The target was a lipoyl-binding domain-containing protein from an Actinomycetes bacterium.

Target sequence: MASLIEHGEDLLVPERMIVAPGVGVFRTIGLNENSKLEAGQTVGMLDGPGTSVPIVSPFSGNLTSIIVEDGERLREGQPVAWLRVN

Starting nanobody, numbered sequentially along the chain: QVQLQESGGGLVQAGGSLRLSCAASGSTYRIAKMGWYRQAPGKEREFVAGIYRSGRTNYADSVKGRFTISRDNDTVYLQMNSLKPEDTAVYYCAAALWVNATKEENFSYWGQGTQVTVSS

Predicted structure:
């Protein structure tokens, strides 16, 4: 099945963006460049007033980057991480 | 992958200014932060300044108040003012894919370096 072509090339782009599901303060759970994820796995938390919501990966794969800081206030849909899918 | 290309190095008199540029290309969407390191002859490479995707910056104590790091899209700049002979070094642009990168070995991509020479 063809994946999204997001960067102007004909090649399948195996990387997927993981985004914040809403507004909140990002909390790291210590993932790093060696982390492998299953679909549904938590990659970090969003803290709000009286709430803590998991940011989950909708895909299985290997994390290739985390681009937001612990304590950073995020907007809904803001990119958090990139994943190379299997 | 990510490629980094520095420019703007050169010879300048003490008290002068230089502006370094670092253009990132390739998979730049993966970059969490970029920064500058420098290495003088016979010394270890040392951190100079960094900038996160959020725009947050940090500086080595030796350059605070004199150097300013900034970013425009995938190009990072280092404005170096009030230059001193001890600022003489090869300056390297570096990029990290992980926000928790705090040491030089945590930066995955490096430029070739640009020479800055500050004459007295």
């Amino acid at each position: 099945m063809a994946s999204l072509i997001e960067h102007g090339e004909d090649l399948l782009v195996p990387e997927r963006m993981i985004v914040a599901p809403g507004v909140g303060v990002f909390r790291t759970i210590g993932l790093n460049e060696n982390s492998k994820l299953e679909a549904g796995q938590t990659v970090g938390m969003l803290d709000g007033p009286g709430t803590s919501v998991p940011i989950v990966s909708p895909f299985s794969g290997n994390l290739t980057s985390i681009i937001v800081e612990d304590g950073e206030r995020l907007r809904e849909g803001q990119p958090v991480a990139w994943l190379r899918v299997n | 992958q990510v490629q980094l290309q520095e420019s703007g190095g050169g010879l300048v008199q003490a008290g002068g200014s230089l502006r370094l540029s670092c253009a990132a290309s390739g998979s730049t969407y993966r970059i969490a932060k970029m920064g500058w390191y420098r290495q003088a002859p016979g010394k270890e490479r040392e951190f100079v300044a960094g900038i996160y995707r959020s725009g947050r910056t940090n500086y080595a104590d030796s350059v605070k108040g004199r150097f300013t790091i900034s970013r425009d899209n995938d190009t990072v700049y280092l404005q170096m003012n009030s230059l001193k002979p001890e600022d003489t070094a090869v300056y390297y642009c570096a990029a990290a894919l992980w926000v928790n990168a705090t040491k030089e070995e945590n930066f995955s991509y490096w430029g070739q370096g640009t020479q800055v020479t500050v004459s007295s």

None of these binders was made or assayed; their structures and binding effects are all predictions.

The first mutant combined Arg30→Leu, Tyr52→Thr and Leu97→Lys, and according to the prediction it was worse at holding the target. In the starting binder, Arg30 of CDR1 formed a salt bridge with target Glu15 and lay against Trp82, while Tyr52 of CDR2 rested on target Glu69. Leu97 of CDR3 touched target Ser65 and made a main-chain hydrogen bond with Ile66. The mutant could not be placed reliably, so losing the charge at 30 was only one possible cause.

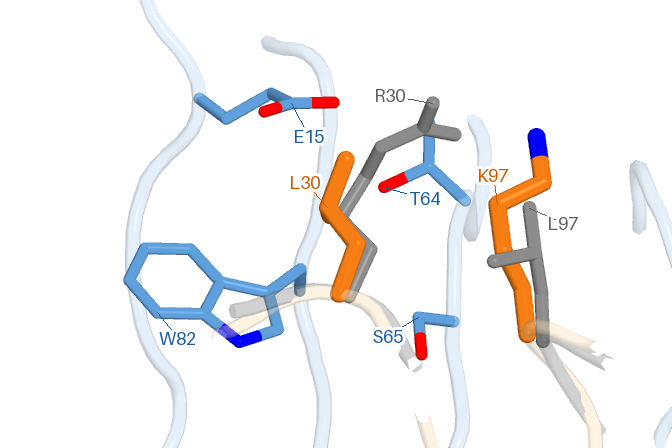
Arg30→Leu and Leu97→Lys near target Glu15, Ser65 and Trp82, with old side chains gray, new ones orange and target residues blue. Only one of the repeated predictions is pictured each time, with dashes for its possible hydrogen bonds; the text goes by what most predictions agree on, which may be fewer bonds.

For the Ala32→Trp mutant, binding was expected to be far weaker than the running best's. The alanine's methyl group sat directly against target Ile67. No convincing complex emerged with tryptophan, and I suspect there was no room for an indole.

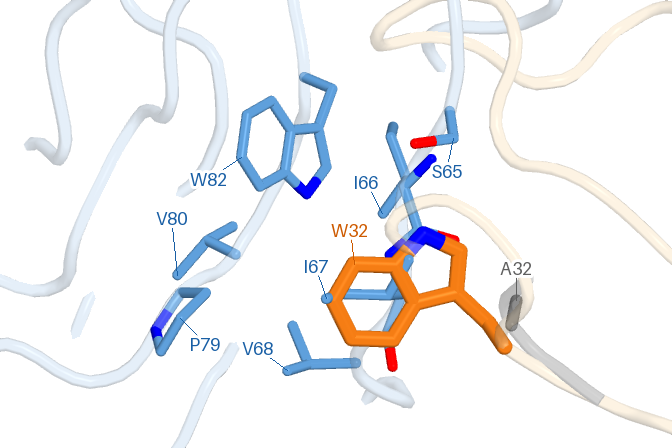
Ala32→Trp overlaid on the earlier pose, near target Ile67, Val80 and Trp82.

With Arg30→Lys and Asn100→Thr, the modelled association seemed to improve. Lys30 kept the salt bridge to target Glu15 and the contact with Trp82, and also packed against Glu15. Asn100 had only grazed target Leu31, and Thr100 made no lasting contact. The lysine looked the likelier contributor, though this pair could not establish that. Both edits were carried forward.

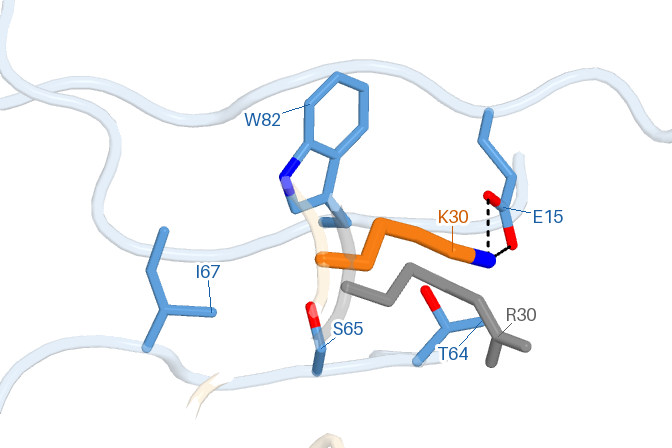
Arg30→Lys beside target Glu15, Ser65 and Trp82.

I'd call Ser54→Asn with Leu97→Ser and Val99→Thr a heavy loser for predicted binding. Ser54 had hydrogen-bonded to target Glu69, and Val99 had lain along target Ile66 through Glu69, pairing its backbone with Ile66 as Leu97 did. The mutant had no dependable pose. Making both aliphatic residues polar may have exposed those backbone bonds to water.

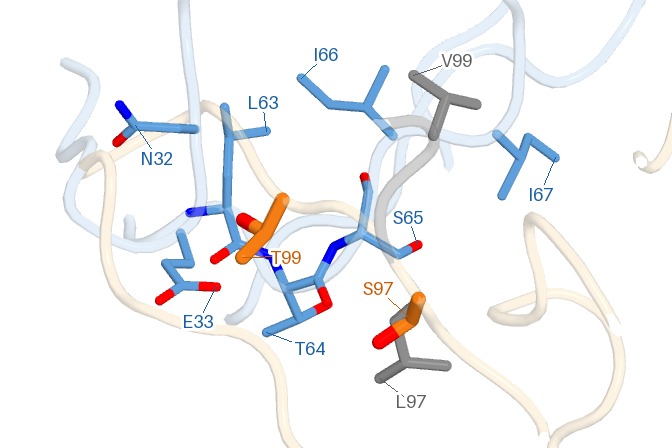
Val99→Thr and Leu97→Ser overlaid on the earlier pose, near target Ser65, Ile66 and Ile67.

With Trp98→Val and Val99→Phe installed, the nanobody was computed to be a far inferior binder. Trp98 had covered target Asn32, Glu33 and the strand from Leu63 to Ile66. The new contacts were uncertain, but valine probably covered too little of that patch, and a ring at 99 may have crowded the paired backbones.

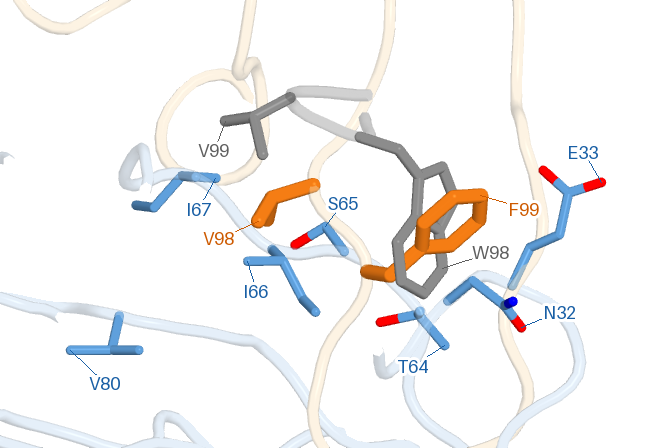
Trp98→Val and Val99→Phe overlaid on the earlier pose, near target Asn32, Glu33 and Ile66.

The takeaway for Tyr52→Arg, Leu97→Pro and Thr102→Val was that predicted binding deteriorated sharply. Tyr52 had leaned on target Glu69, whereas Thr102 had no regular partner. Without a trustworthy structure I could only suspect the proline, which lacks an amide hydrogen and constrains the backbone just where Leu97 had bonded to target Ile66.

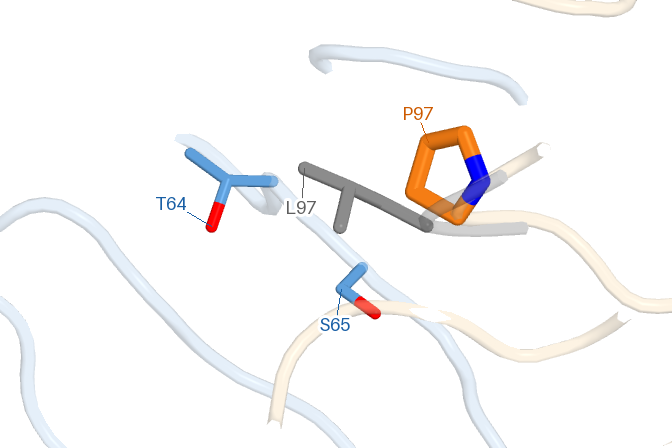
Leu97→Pro beside target Thr64 and Ser65.

According to the prediction, Lys30→Val with Trp98→Phe made the binder much worse at holding the target. Valine could not reproduce the lysine's salt bridge to target Glu15, and phenylalanine offered a smaller ring to the patch around target Leu63. No clear binding mode emerged, and this mutant alone could not separate the two effects.

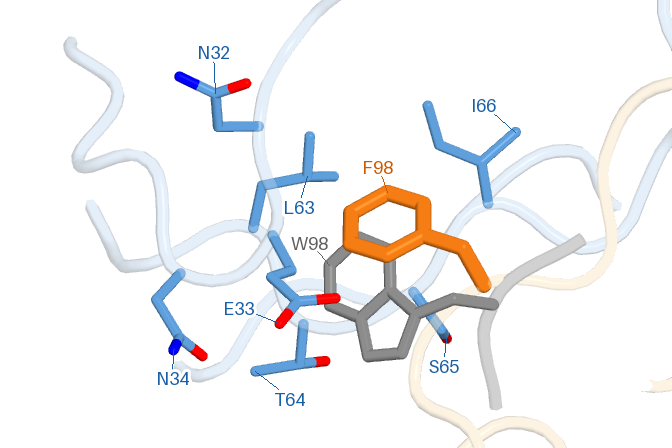
Trp98→Phe among target Asn32, Glu33 and Leu63 to Ile66.

For Tyr29→Phe with Leu97→Phe, the expected binding was far weaker than the running best's. Tyr29 had rested against target Trp82 and made a hydrogen bond to it involving the backbone. The mutant's position was unresolved. Phenylalanine preserved the ring at 29, so extra bulk beside target Ser65 was my first suspect, although the missing hydroxyl could also have mattered.

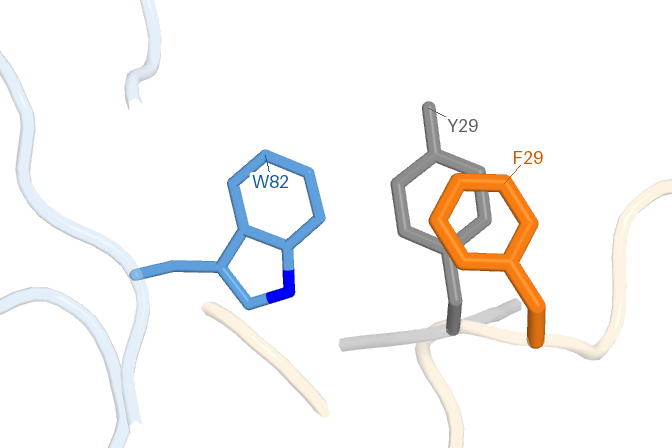
Tyr29→Phe beside target Trp82.

With Tyr29→Asn, Lys30→Val and Tyr52→Glu, the computed association seemed to deteriorate badly. These edits removed the ring against target Trp82 and the charge paired with Glu15, and put a carboxylate where the binder had touched target Glu69. No reliable complex formed in the model, plausibly because repulsion compounded the lost contacts.

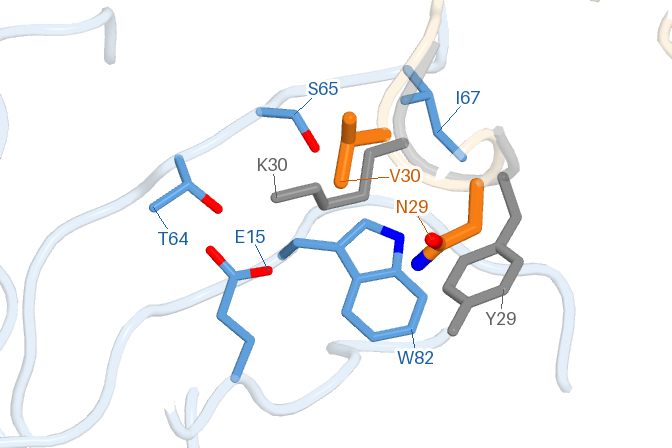
Lys30→Val and Tyr29→Asn overlaid on the earlier pose, near target Glu15 and Trp82.

I'd call the mutant with Tyr52→Phe, Arg53→Lys and Arg56→Phe a predicted loser by a wide margin. Tyr52 and Arg56 had converged on target Glu69, the arginine through a salt bridge, while Arg53 lay against target Ile67. The new side chains could not be located with confidence, but phenyl rings offer a carboxylate neither a countercharge nor a good hydrogen-bond donor, which may explain the loss.

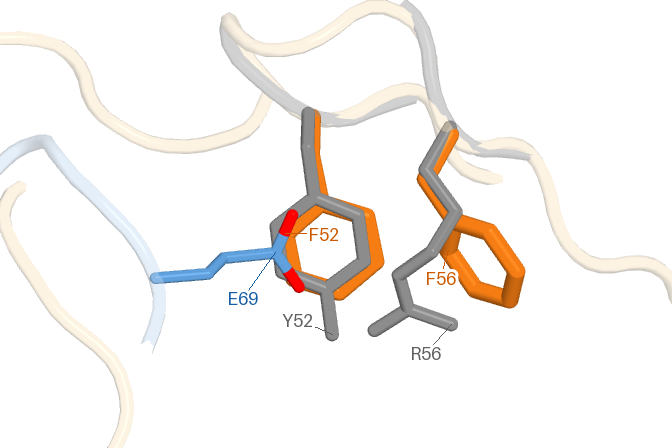
Tyr52→Phe and Arg56→Phe overlaid on the earlier pose, beside target Glu69.

With only Leu97→Ile installed, the nanobody was predicted to be a far inferior binder. Ile97 merely brushed target Thr64 through Ile67 and lacked the leucine's main-chain bond to Ile66. The binder's Val99 also lost its packing against target Ile66 and Ile67. Moving the branch to the β-carbon apparently kept this stretch of CDR3 from seating against the strand.

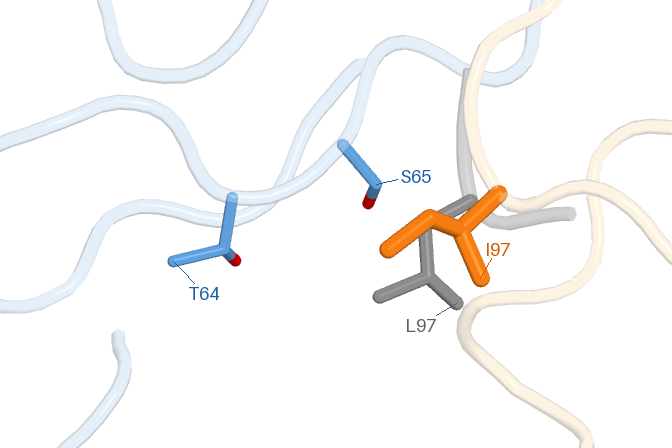
Leu97→Ile beside target Thr64 and Ser65.

For Lys30→Arg with Arg53→Met, the takeaway was a steep fall in modelled binding. Lys30 had engaged target Glu15 and Trp82, and Arg53 had touched target Ile67; the mutant gave no credible pose. Because the starting binder had accommodated arginine at 30, I suspected the methionine contributed, though neither edit was isolated here.

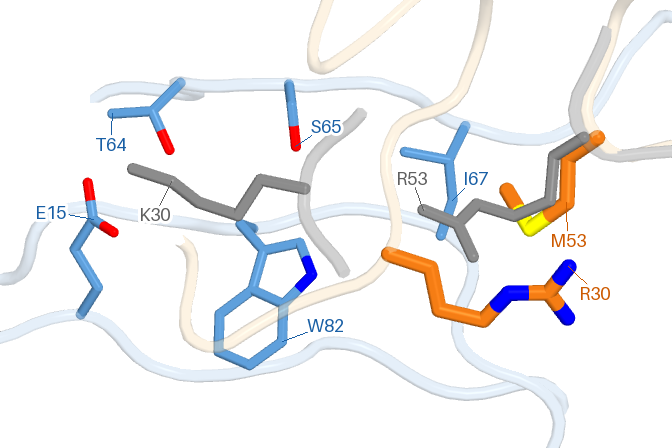
Lys30→Arg and Arg53→Met overlaid on the earlier pose, near target Glu15, Ile67 and Trp82.

According to the prediction, Lys30→Asp alone left the binder much worse at holding the target. A long, positive partner for target Glu15 became a short, negative one. The resulting geometry was uncertain, but charge repulsion and lost packing against target Trp82 were natural explanations.

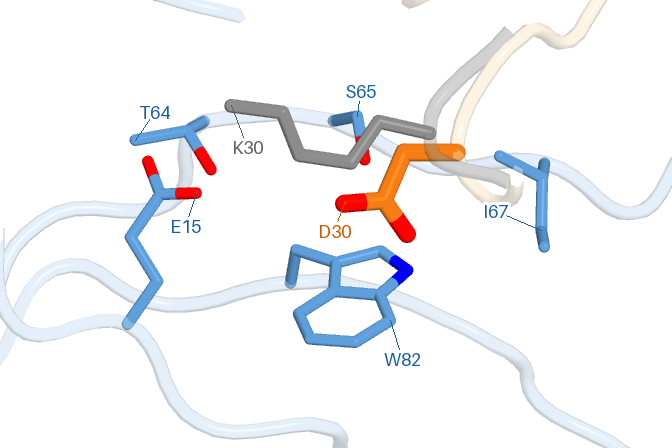
Lys30→Asp overlaid on the earlier pose, near target Glu15 and Trp82.

For Ala32→Gly, binding was expected to be much weaker than the running best's. The edit deleted the methyl group that touched target Ile67, and no well-defined complex remained. Glycine may have left a gap or loosened CDR1. Together with the tryptophan result, this suggested a narrow size preference.

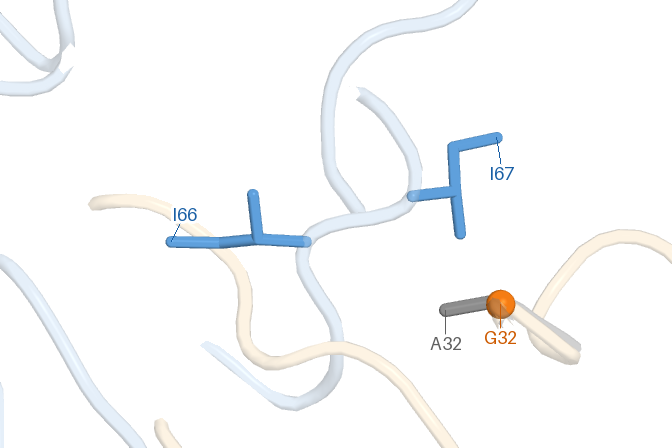
Ala32→Gly overlaid on the earlier pose, beside target Ile66 and Ile67.

With Lys30→Arg, Trp98→Phe and Asn106→Gln, the predicted association seemed to improve. Phe98 covered the same target residues as tryptophan had, Arg30 touched target Trp82 but lacked the Glu15 salt bridge, and position 106 had no persistent contact before or after. These contacts did not explain the gain, but the result suggested that valine had been the liability in the earlier Lys30→Val, Trp98→Phe pair. All three edits entered the running best.

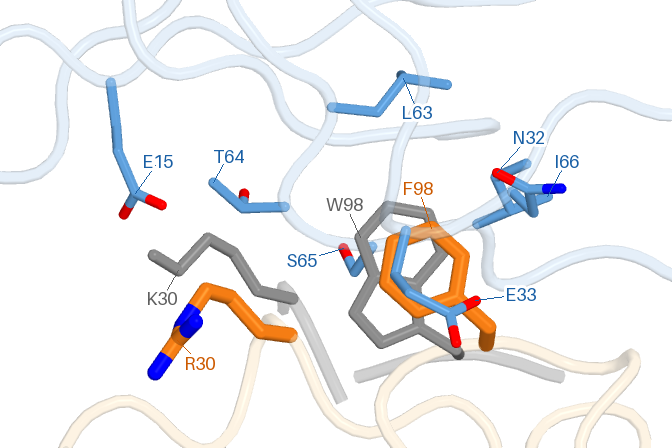
Trp98→Phe and Lys30→Arg near target Glu15, Asn32, Glu33 and Leu63 to Ile66.

I'd call Arg30→Lys, made alone on that background, a winner for predicted binding. Where arginine had touched only target Trp82, lysine also recovered the Glu15 salt bridge, packed against Glu15 and Ser65, and made a backbone hydrogen bond to Ser65. The binder's Leu97 gained a backbone hydrogen bond to that serine too. These gains apparently outweighed the lysine's closeness to positively charged target Arg84 and the loss of hydrogen bonds from binder Tyr29 to target Glu15 and Trp82. The edit was kept.

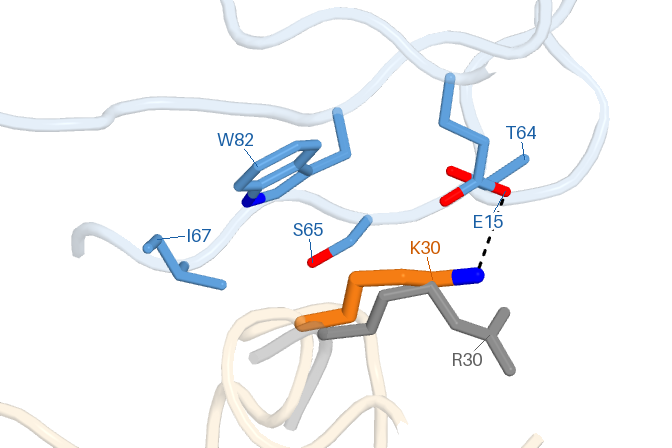
Arg30→Lys beside target Glu15, Ser65 and Trp82.

That mutant was the best overall, differing from the start by Arg30→Lys, Trp98→Phe, Asn100→Thr and Asn106→Gln. It was predicted to bind far better than the starting nanobody, with a confidently modelled interface.

Final sequence: QVQLQESGGGLVQAGGSLRLSCAASGSTYKIAKMGWYRQAPGKEREFVAGIYRSGRTNYADSVKGRFTISRDNDTVYLQMNSLKPEDTAVYYCAAALFVTATKEEQFSYWGQGTQVTVSS

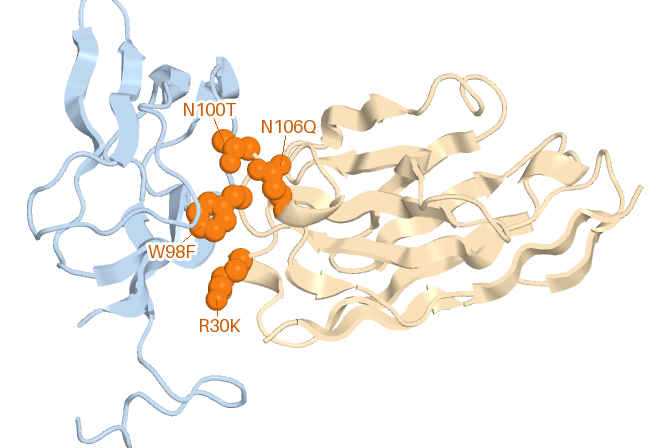
The whole final complex, with the target pale blue, the binder pale orange and side chains that differ from the start as orange spheres.

Against this target, the predictions favored a CDR3 that paired its backbone with target Ile66 through Leu97 and Val99, with an aromatic ring between them covering target Asn32, Glu33 and the adjacent strand. Phenylalanine was large enough for that job. In CDR1 they favored lysine over arginine at 30 to meet target Glu15, and alanine at 32 against target Ile67. The best design also retained Tyr29 against target Trp82, Arg53 against target Ile67, and the polar set of Tyr52, Ser54 and Arg56 around target Glu69, although those binder positions were only ever changed in combinations.

The clearest things to avoid were an acid at 30, either glycine or a bulky ring at 32, and even the seemingly conservative isoleucine at 97. With less certainty, the predictions also argued against uncharged aliphatic residues at 30, losing the ring at 98, replacing Val99, or depriving target Glu69 of its polar partners.